A binder to this site on a Ribosomal protein/NADH dehydrogenase domain-containing protein from Hypocreales faces mixed chemistry. Helices and neighbouring strands present aromatic and aliphatic side chains among charged ones, along with backbone groups able to form hydrogen bonds. The problem is to cover the greasy parts without stranding the polar ones.

Target sequence: MSAKFAFAKSLKEVRFLFCQTSEQSAAVRSFLTKQYPAIKQANPNTPILLREAAGTLPKVYARFDFGTEKSQSLEGLSDKQIEDTVSGLVTKA

Starting design, a 91-residue minibinder: PSLWEKLKRLVDEEFKDLIVEDYSAKSPEEILAGIEAGGYKVILNLLALYFYGKPGEVSEEDVEEVRRLILENKEDFIEFVRRKLEELEEQ

Every structure and binding outcome here was computed, and none was measured. Each step compared a variant with the incumbent, the best design up to that point, from which it was made.

## Step 1: D17→S/Y40→G

For D17→S/Y40→G, predicted binding to the target was lower. The binder's D17, in helix 1, had formed a salt bridge with target K40, hydrogen-bonded to the backbone of target I48 and rested against target P47 and L49. The binder's loop residue Y40 had lain against target Q20 and E52. The variant could not be placed reliably. Serine lacks the charge and glycine the ring, so either loss could have been responsible.

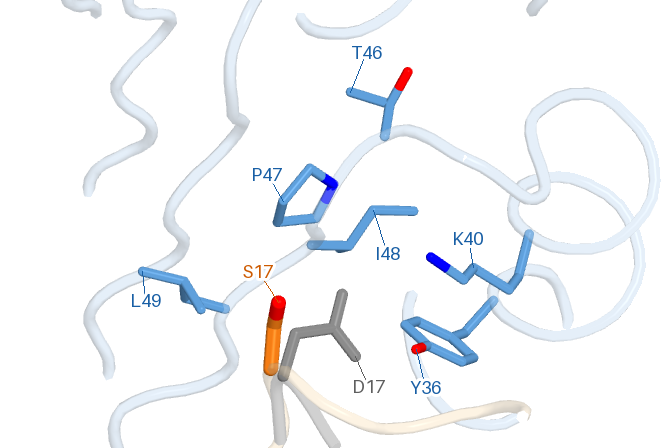
D17→S near target K40, P47, I48 and L49, with the old side chain in gray, the new one in orange and target residues in blue. The close-ups each come from a single predicted structure, whose polar contacts are dashed; the text follows the consensus of the predictions, so the two can differ.

## Step 2: D22→Q/Y50→V

The D22→Q/Y50→V variant was set against the incumbent, and its predicted binding was inferior. The binder's loop residue D22 had hydrogen-bonded to the backbone of target A54, while its Y50, in helix 3, had leaned on target P37. No dependable model of the complex emerged, and the effects of the two changes could not be separated.

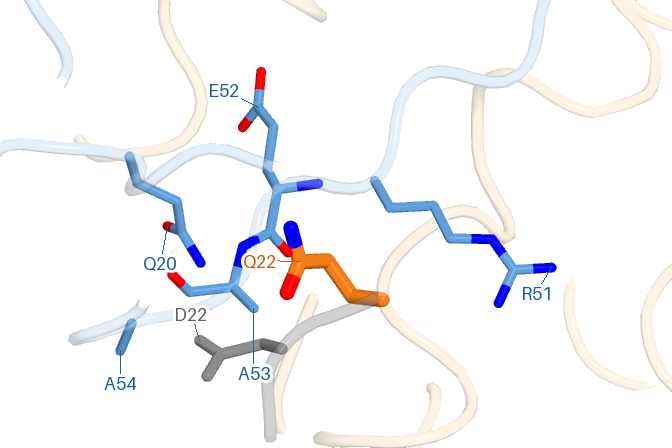
D22→Q, with the variant laid onto the earlier design's pose, near target R51, E52, A53 and A54.

## Step 3: L18→I

L18→I versus the incumbent was a tie in predicted binding, so leucine stayed. In helix 1, isoleucine kept leucine's contact with target L50 and also reached target Y36, while binder E21 gained a salt bridge with target R15. The position appeared to accept either of these similarly sized aliphatic residues, and the added contacts brought no evident benefit.

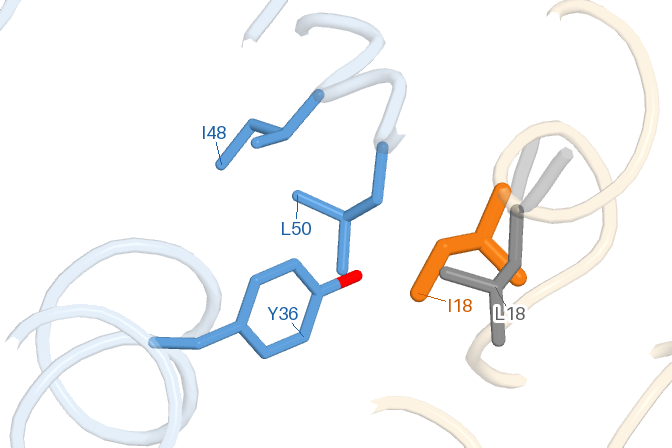
L18→I beside target Y36, I48 and L50.

## Step 4: Y50→M

For Y50→M, modelled binding was lower. Tyrosine had rested on target P37, and with methionine the binder had no well-defined placement. Aromatic rings often stack favorably against proline, so a flexible hydrophobic chain was probably a poor substitute for that flat face.

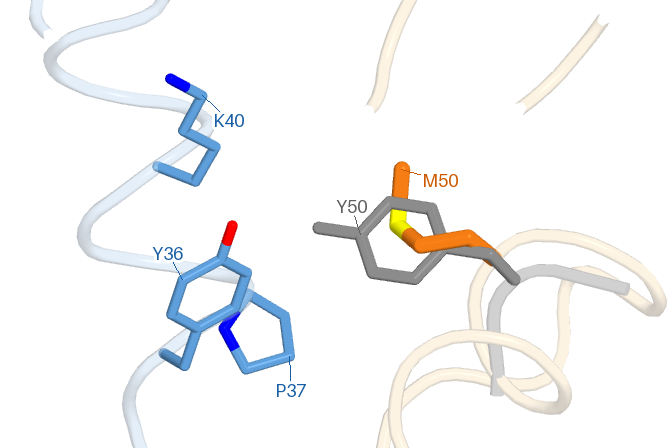
Y50→M beside target Y36, P37 and K40.

## Step 5: E14→F

Set against the incumbent, E14→F was predicted to bind better, and it was carried forward. The glutamate in helix 1 had made no lasting contact, whereas phenylalanine settled against target Y36, plausibly supplying the nonpolar surface that suits an aromatic ring. Binder D17 gained packing and a hydrogen bond with the same tyrosine, and binder K16 gained a backbone hydrogen bond with target R51. In exchange, binder F15 left target Y36, and binder E21 lost its salt bridge with target R51.

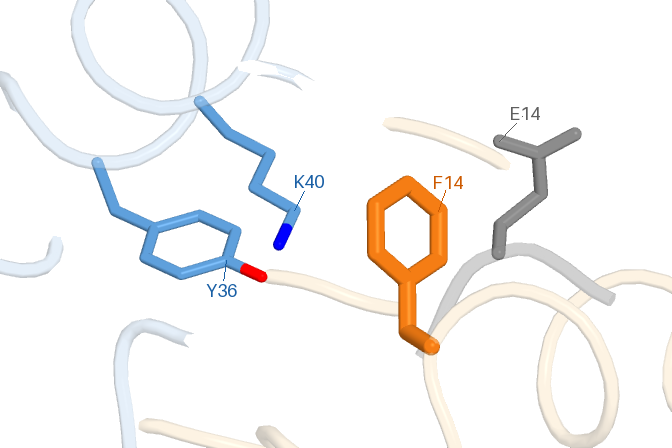
E14→F beside target Y36 and K40.

## Step 6: V20→G

Between V20→G and the incumbent, the predicted advantage went to the variant, which took over. Valine, in helix 1, had made a backbone hydrogen bond with target R51, which glycine only grazed. Elsewhere, backbone hydrogen bonds appeared between binder Y40 and target Q20 and between binder V42 and target E52. Glycine's conformational freedom may have let the binder seat differently, since the local contact did not explain the gain.

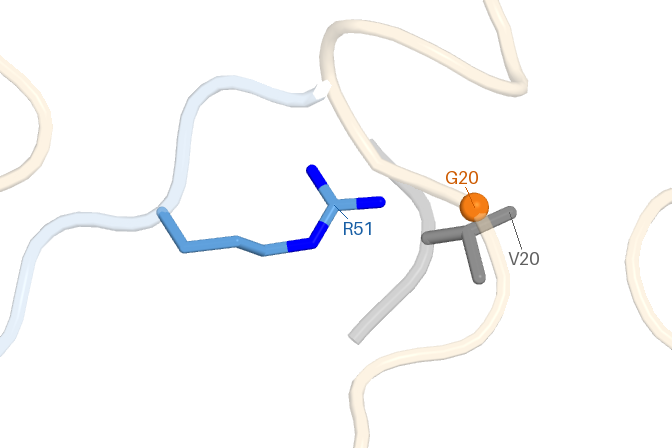
V20→G beside target R51.

## Step 7: L49→Q

For L49→Q, predicted binding was higher, and the change joined E14→F and V20→G in the incumbent. The binder's leucine, in helix 3, had merely brushed target T33, while glutamine hydrogen-bonded to that residue's backbone. Binder V42 also came against target T33, although binder K41 lost a backbone hydrogen bond with target E52. An amide can satisfy an exposed backbone group as a hydrocarbon cannot, which likely helped.

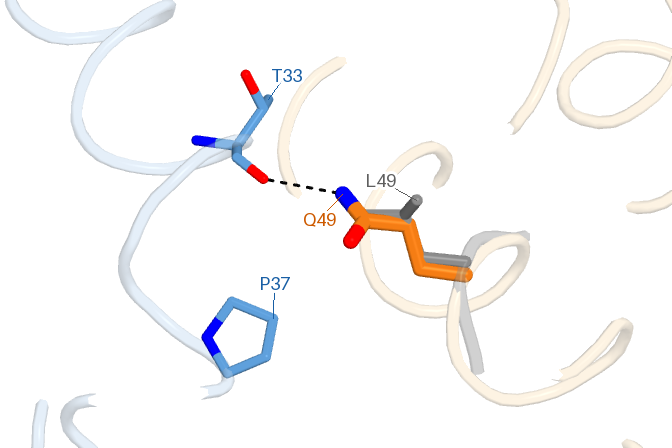
L49→Q beside target T33 and P37.

## Step 8: E21→Q/L46→F

The E21→Q/L46→F variant was far inferior to the incumbent in modelled binding. Binder position 21, in the loop, stayed at the fringe of target R51. In helix 3, leucine had spanned target T33, Y36 and P37, but phenylalanine lost T33. The binder's F14, L18 and V42 also came away from target Y36, L50 and T33, respectively. The larger ring may have propped the surfaces apart, though the lost charge could also have mattered.

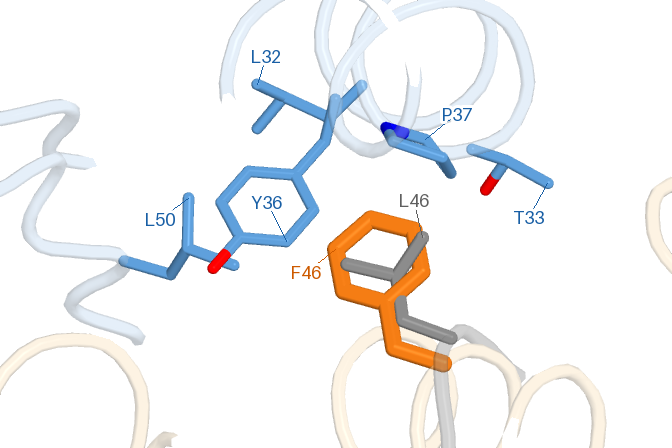
L46→F among target L32, T33, Y36, P37 and L50.

## Step 9: Q49→N/Y50→H

Q49→N/Y50→H versus the incumbent gave a large predicted advantage to the incumbent. Glutamine's bond to the target T33 backbone and tyrosine's packing against target Y36 and P37 both vanished, and neither replacement held a contact. The binder's L18 and V42 also parted from target L50 and T33, respectively. Both new side chains were smaller and may have fallen short of the target helix.

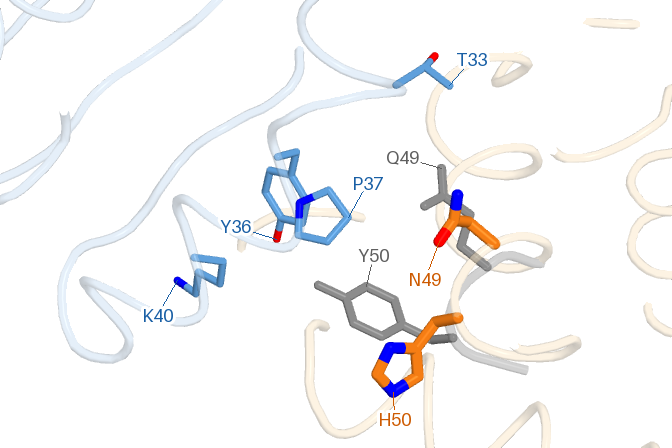
Q49→N/Y50→H near target T33, Y36, P37 and K40.

## Step 10: I19→L

For I19→L, computed binding was much lower. Isoleucine, in helix 1, had only skimmed target R51. Leucine made a backbone hydrogen bond with it, and binder K41 gained one with target Q20. However, binder F14 lost target Y36, and binder K16 lost its contacts with target P47 and R51. Moving the side chain's branch point may have shifted how helix 1 met the target.

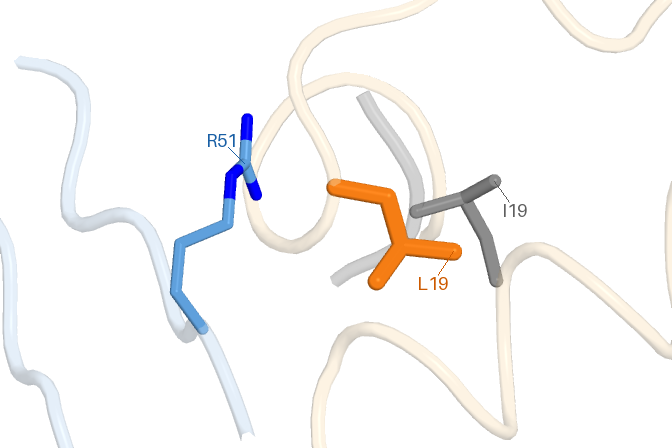
I19→L beside target R51.

## Step 11: Y23→H

The Y23→H variant was indistinguishable from the incumbent in predicted binding and was not kept. Neither ring at this loop position made a persistent contact with the target, which fitted the neutral result.

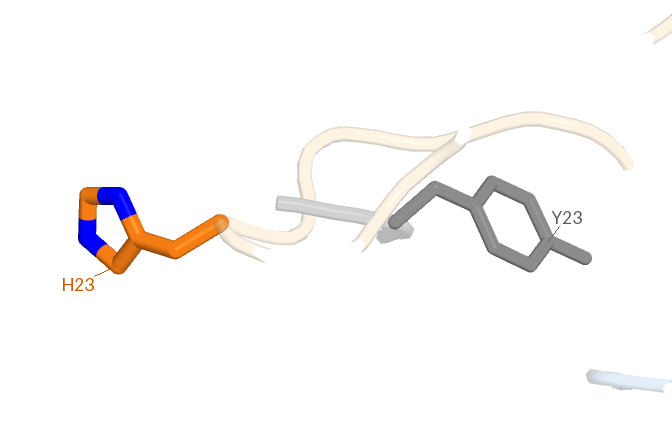
Y23→H, with the old binder laid onto the new pose and no target residue close enough to draw.

## Step 12: Y50→Q

Between Y50→Q and the incumbent, predicted binding favored the incumbent. Tyrosine had covered target Y36 and P37, while glutamine held neither, and binder F14 also lost target Y36. Together with the methionine result, this suggested that a flexible chain, polar or not, could not replace the broad ring.

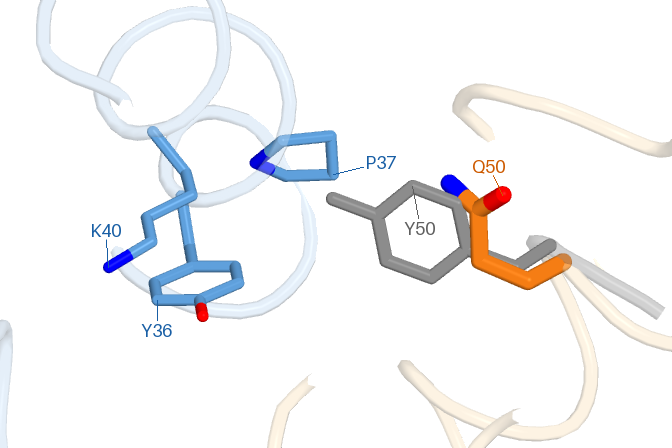
Y50→Q beside target Y36, P37 and K40.

## Step 13: F14→E

For F14→E, predicted binding was lower. Restoring the starting glutamate reduced the packing against target Y36 to a glancing touch. This mirrored step 5 and suggested that the phenyl ring still mattered after the intervening changes.

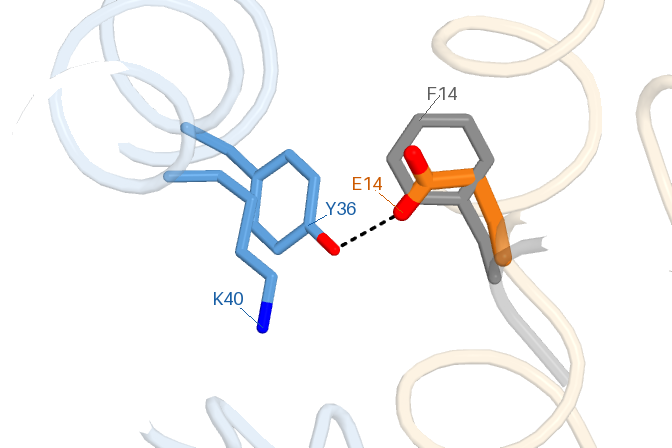
F14→E beside target Y36 and K40.

## Step 14: Q49→N

Set against the incumbent, Q49→N was far inferior in computed binding. Glutamine had bonded to the backbone of target T33, and the variant had no reliable docked position. Asparagine carries the same amide on a chain one carbon shorter, so reach probably mattered as well as polarity. This change alone was enough for a large drop like that of step 9.

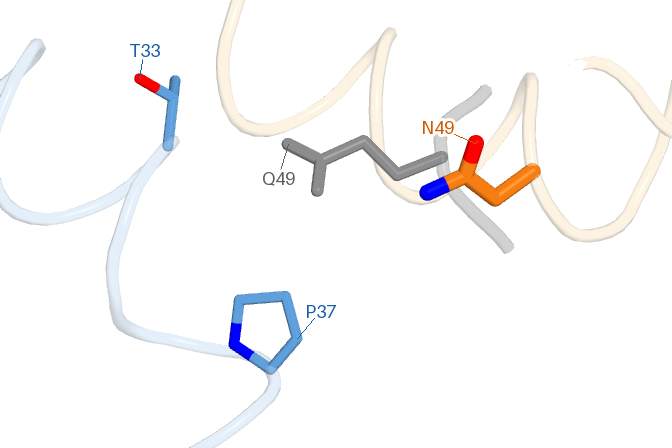
Q49→N, with the variant laid onto the earlier design's pose, beside target T33 and P37.

## Step 15: L18→F

L18→F versus the incumbent went heavily to the incumbent in predicted binding. Leucine had nestled against target L50, and with phenylalanine the complex could not be modelled with confidence. Since isoleucine had been tolerated earlier, the likely trouble was the bulk and rigidity of the ring.

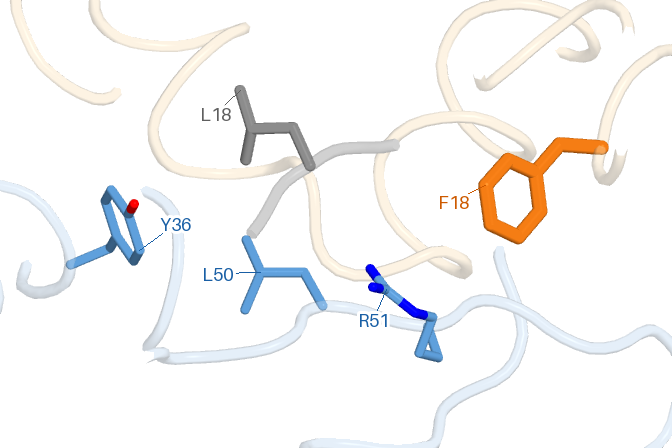
L18→F, with the variant laid onto the earlier design's pose, near target Y36, L50 and R51.

## Step 16: D22→P

For D22→P, modelled binding was much lower. Aspartate had lain against target R51, proline found no stable partner, and binder Y40 lost a backbone hydrogen bond with target E52. Proline removed a negative charge near an arginine and constrained the loop's backbone, either of which could have been costly.

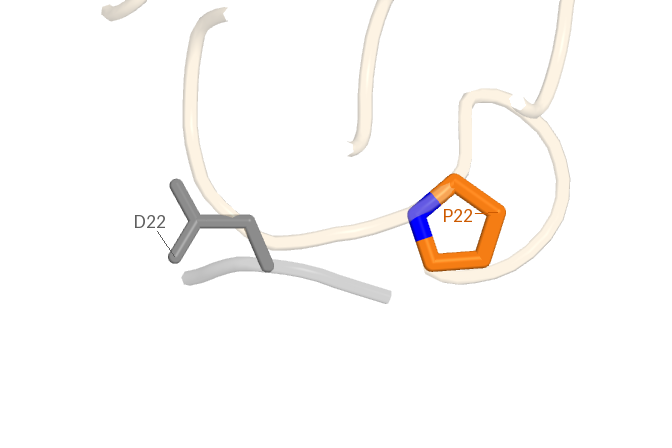
D22→P, with the old binder laid onto the new pose and no target residue close enough to draw.

## Step 17: F14→Y

The F14→Y variant was predicted to bind far more weakly than the incumbent. Phenylalanine had sat against target Y36, but adding a hydroxyl left the binder's placement uncertain. That group may have lacked room or a hydrogen-bond partner, though no contacts were available to confirm this.

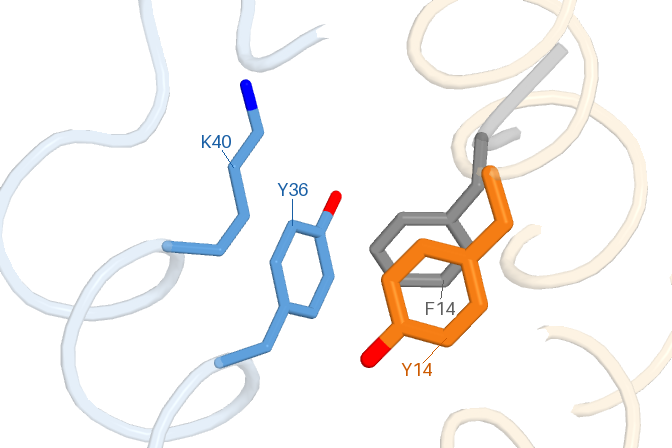
F14→Y beside target Y36 and K40.

## Step 18: I43→F

Between I43→F and the incumbent, the incumbent held a large predicted advantage. Isoleucine, in helix 3, had just reached target L50. Phenylalanine made no consistent contact, and binder K16 lost its backbone hydrogen bond with target R51. These small differences did not explain so large a drop, although the ring may have disturbed the binder's own packing.

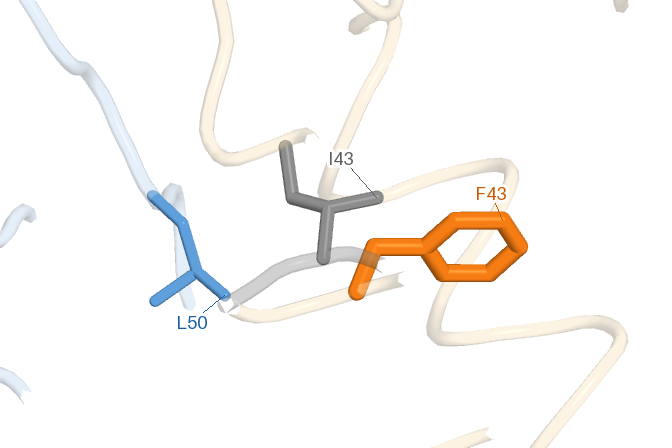
I43→F beside target L50.

## Step 19: I19→L/K41→T

For I19→L/K41→T, predicted binding was higher, and both changes were kept. Binder position 19 remained in marginal contact with target R51, while threonine in helix 3 gave up lysine's faint touch on target Q20. The contacts did not explain the gain. I19→L alone had fared much worse on the same incumbent, so K41→T made the difference in the presence of leucine, but it was never tested by itself.

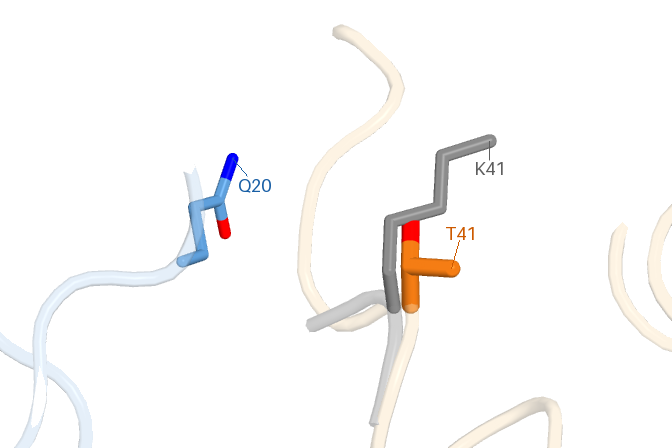
K41→T beside target Q20.

## The best design and what the target wants

The best design carried E14→F/I19→L/V20→G/K41→T/L49→Q. It was predicted to bind far better than the start, with a confidently modelled interface.

Final sequence: PSLWEKLKRLVDEFFKDLLGEDYSAKSPEEILAGIEAGGYTVILNLLAQYFYGKPGEVSEEDVEEVRRLILENKEDFIEFVRRKLEELEEQ

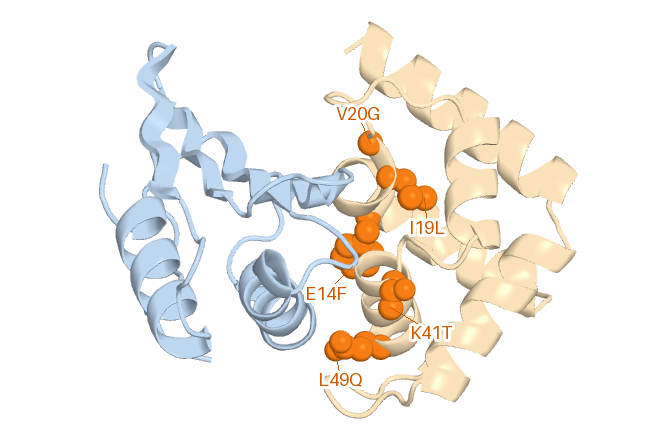
The final complex, with the target in pale blue, the binder in pale orange and side chains that differ from the start as orange spheres.

Against the target's helical surface at T33, Y36 and P37, the predictions favored closely fitted nonpolar side chains and a well-placed amide. On the binder, that meant phenylalanine at 14 for target Y36, tyrosine at 50 across target Y36 and P37, and glutamine at 49 to reach the target T33 backbone. The binder's N45 and L46 completed this patch, and its V42 lay against target F18, R29 and T33.

Along the target's strands, the favored design combined a medium-sized aliphatic residue at binder position 18, against target L50, with acids and backbone hydrogen bonds. Binder D17 paired with target K40 and bonded to target Y36 and the strand backbone, and binder D22 paired with target R51. Backbone hydrogen bonds linked binder K16 to target R51 and binder Y40 to target Q20 and E52. Binder Y23 met target E13 and R15 in the final model, though replacing it earlier had made little difference. The predictions also favored glycine at binder position 20, and leucine at 19 only alongside threonine at 41.

They argued against phenylalanine at binder positions 18 and 43, tyrosine or glutamate at 14, a shorter amide at 49, flexible chains at 50 and proline at 22. Phenylalanine at 46 and serine at 17 also looked unfavorable, though each was tested only with a second change.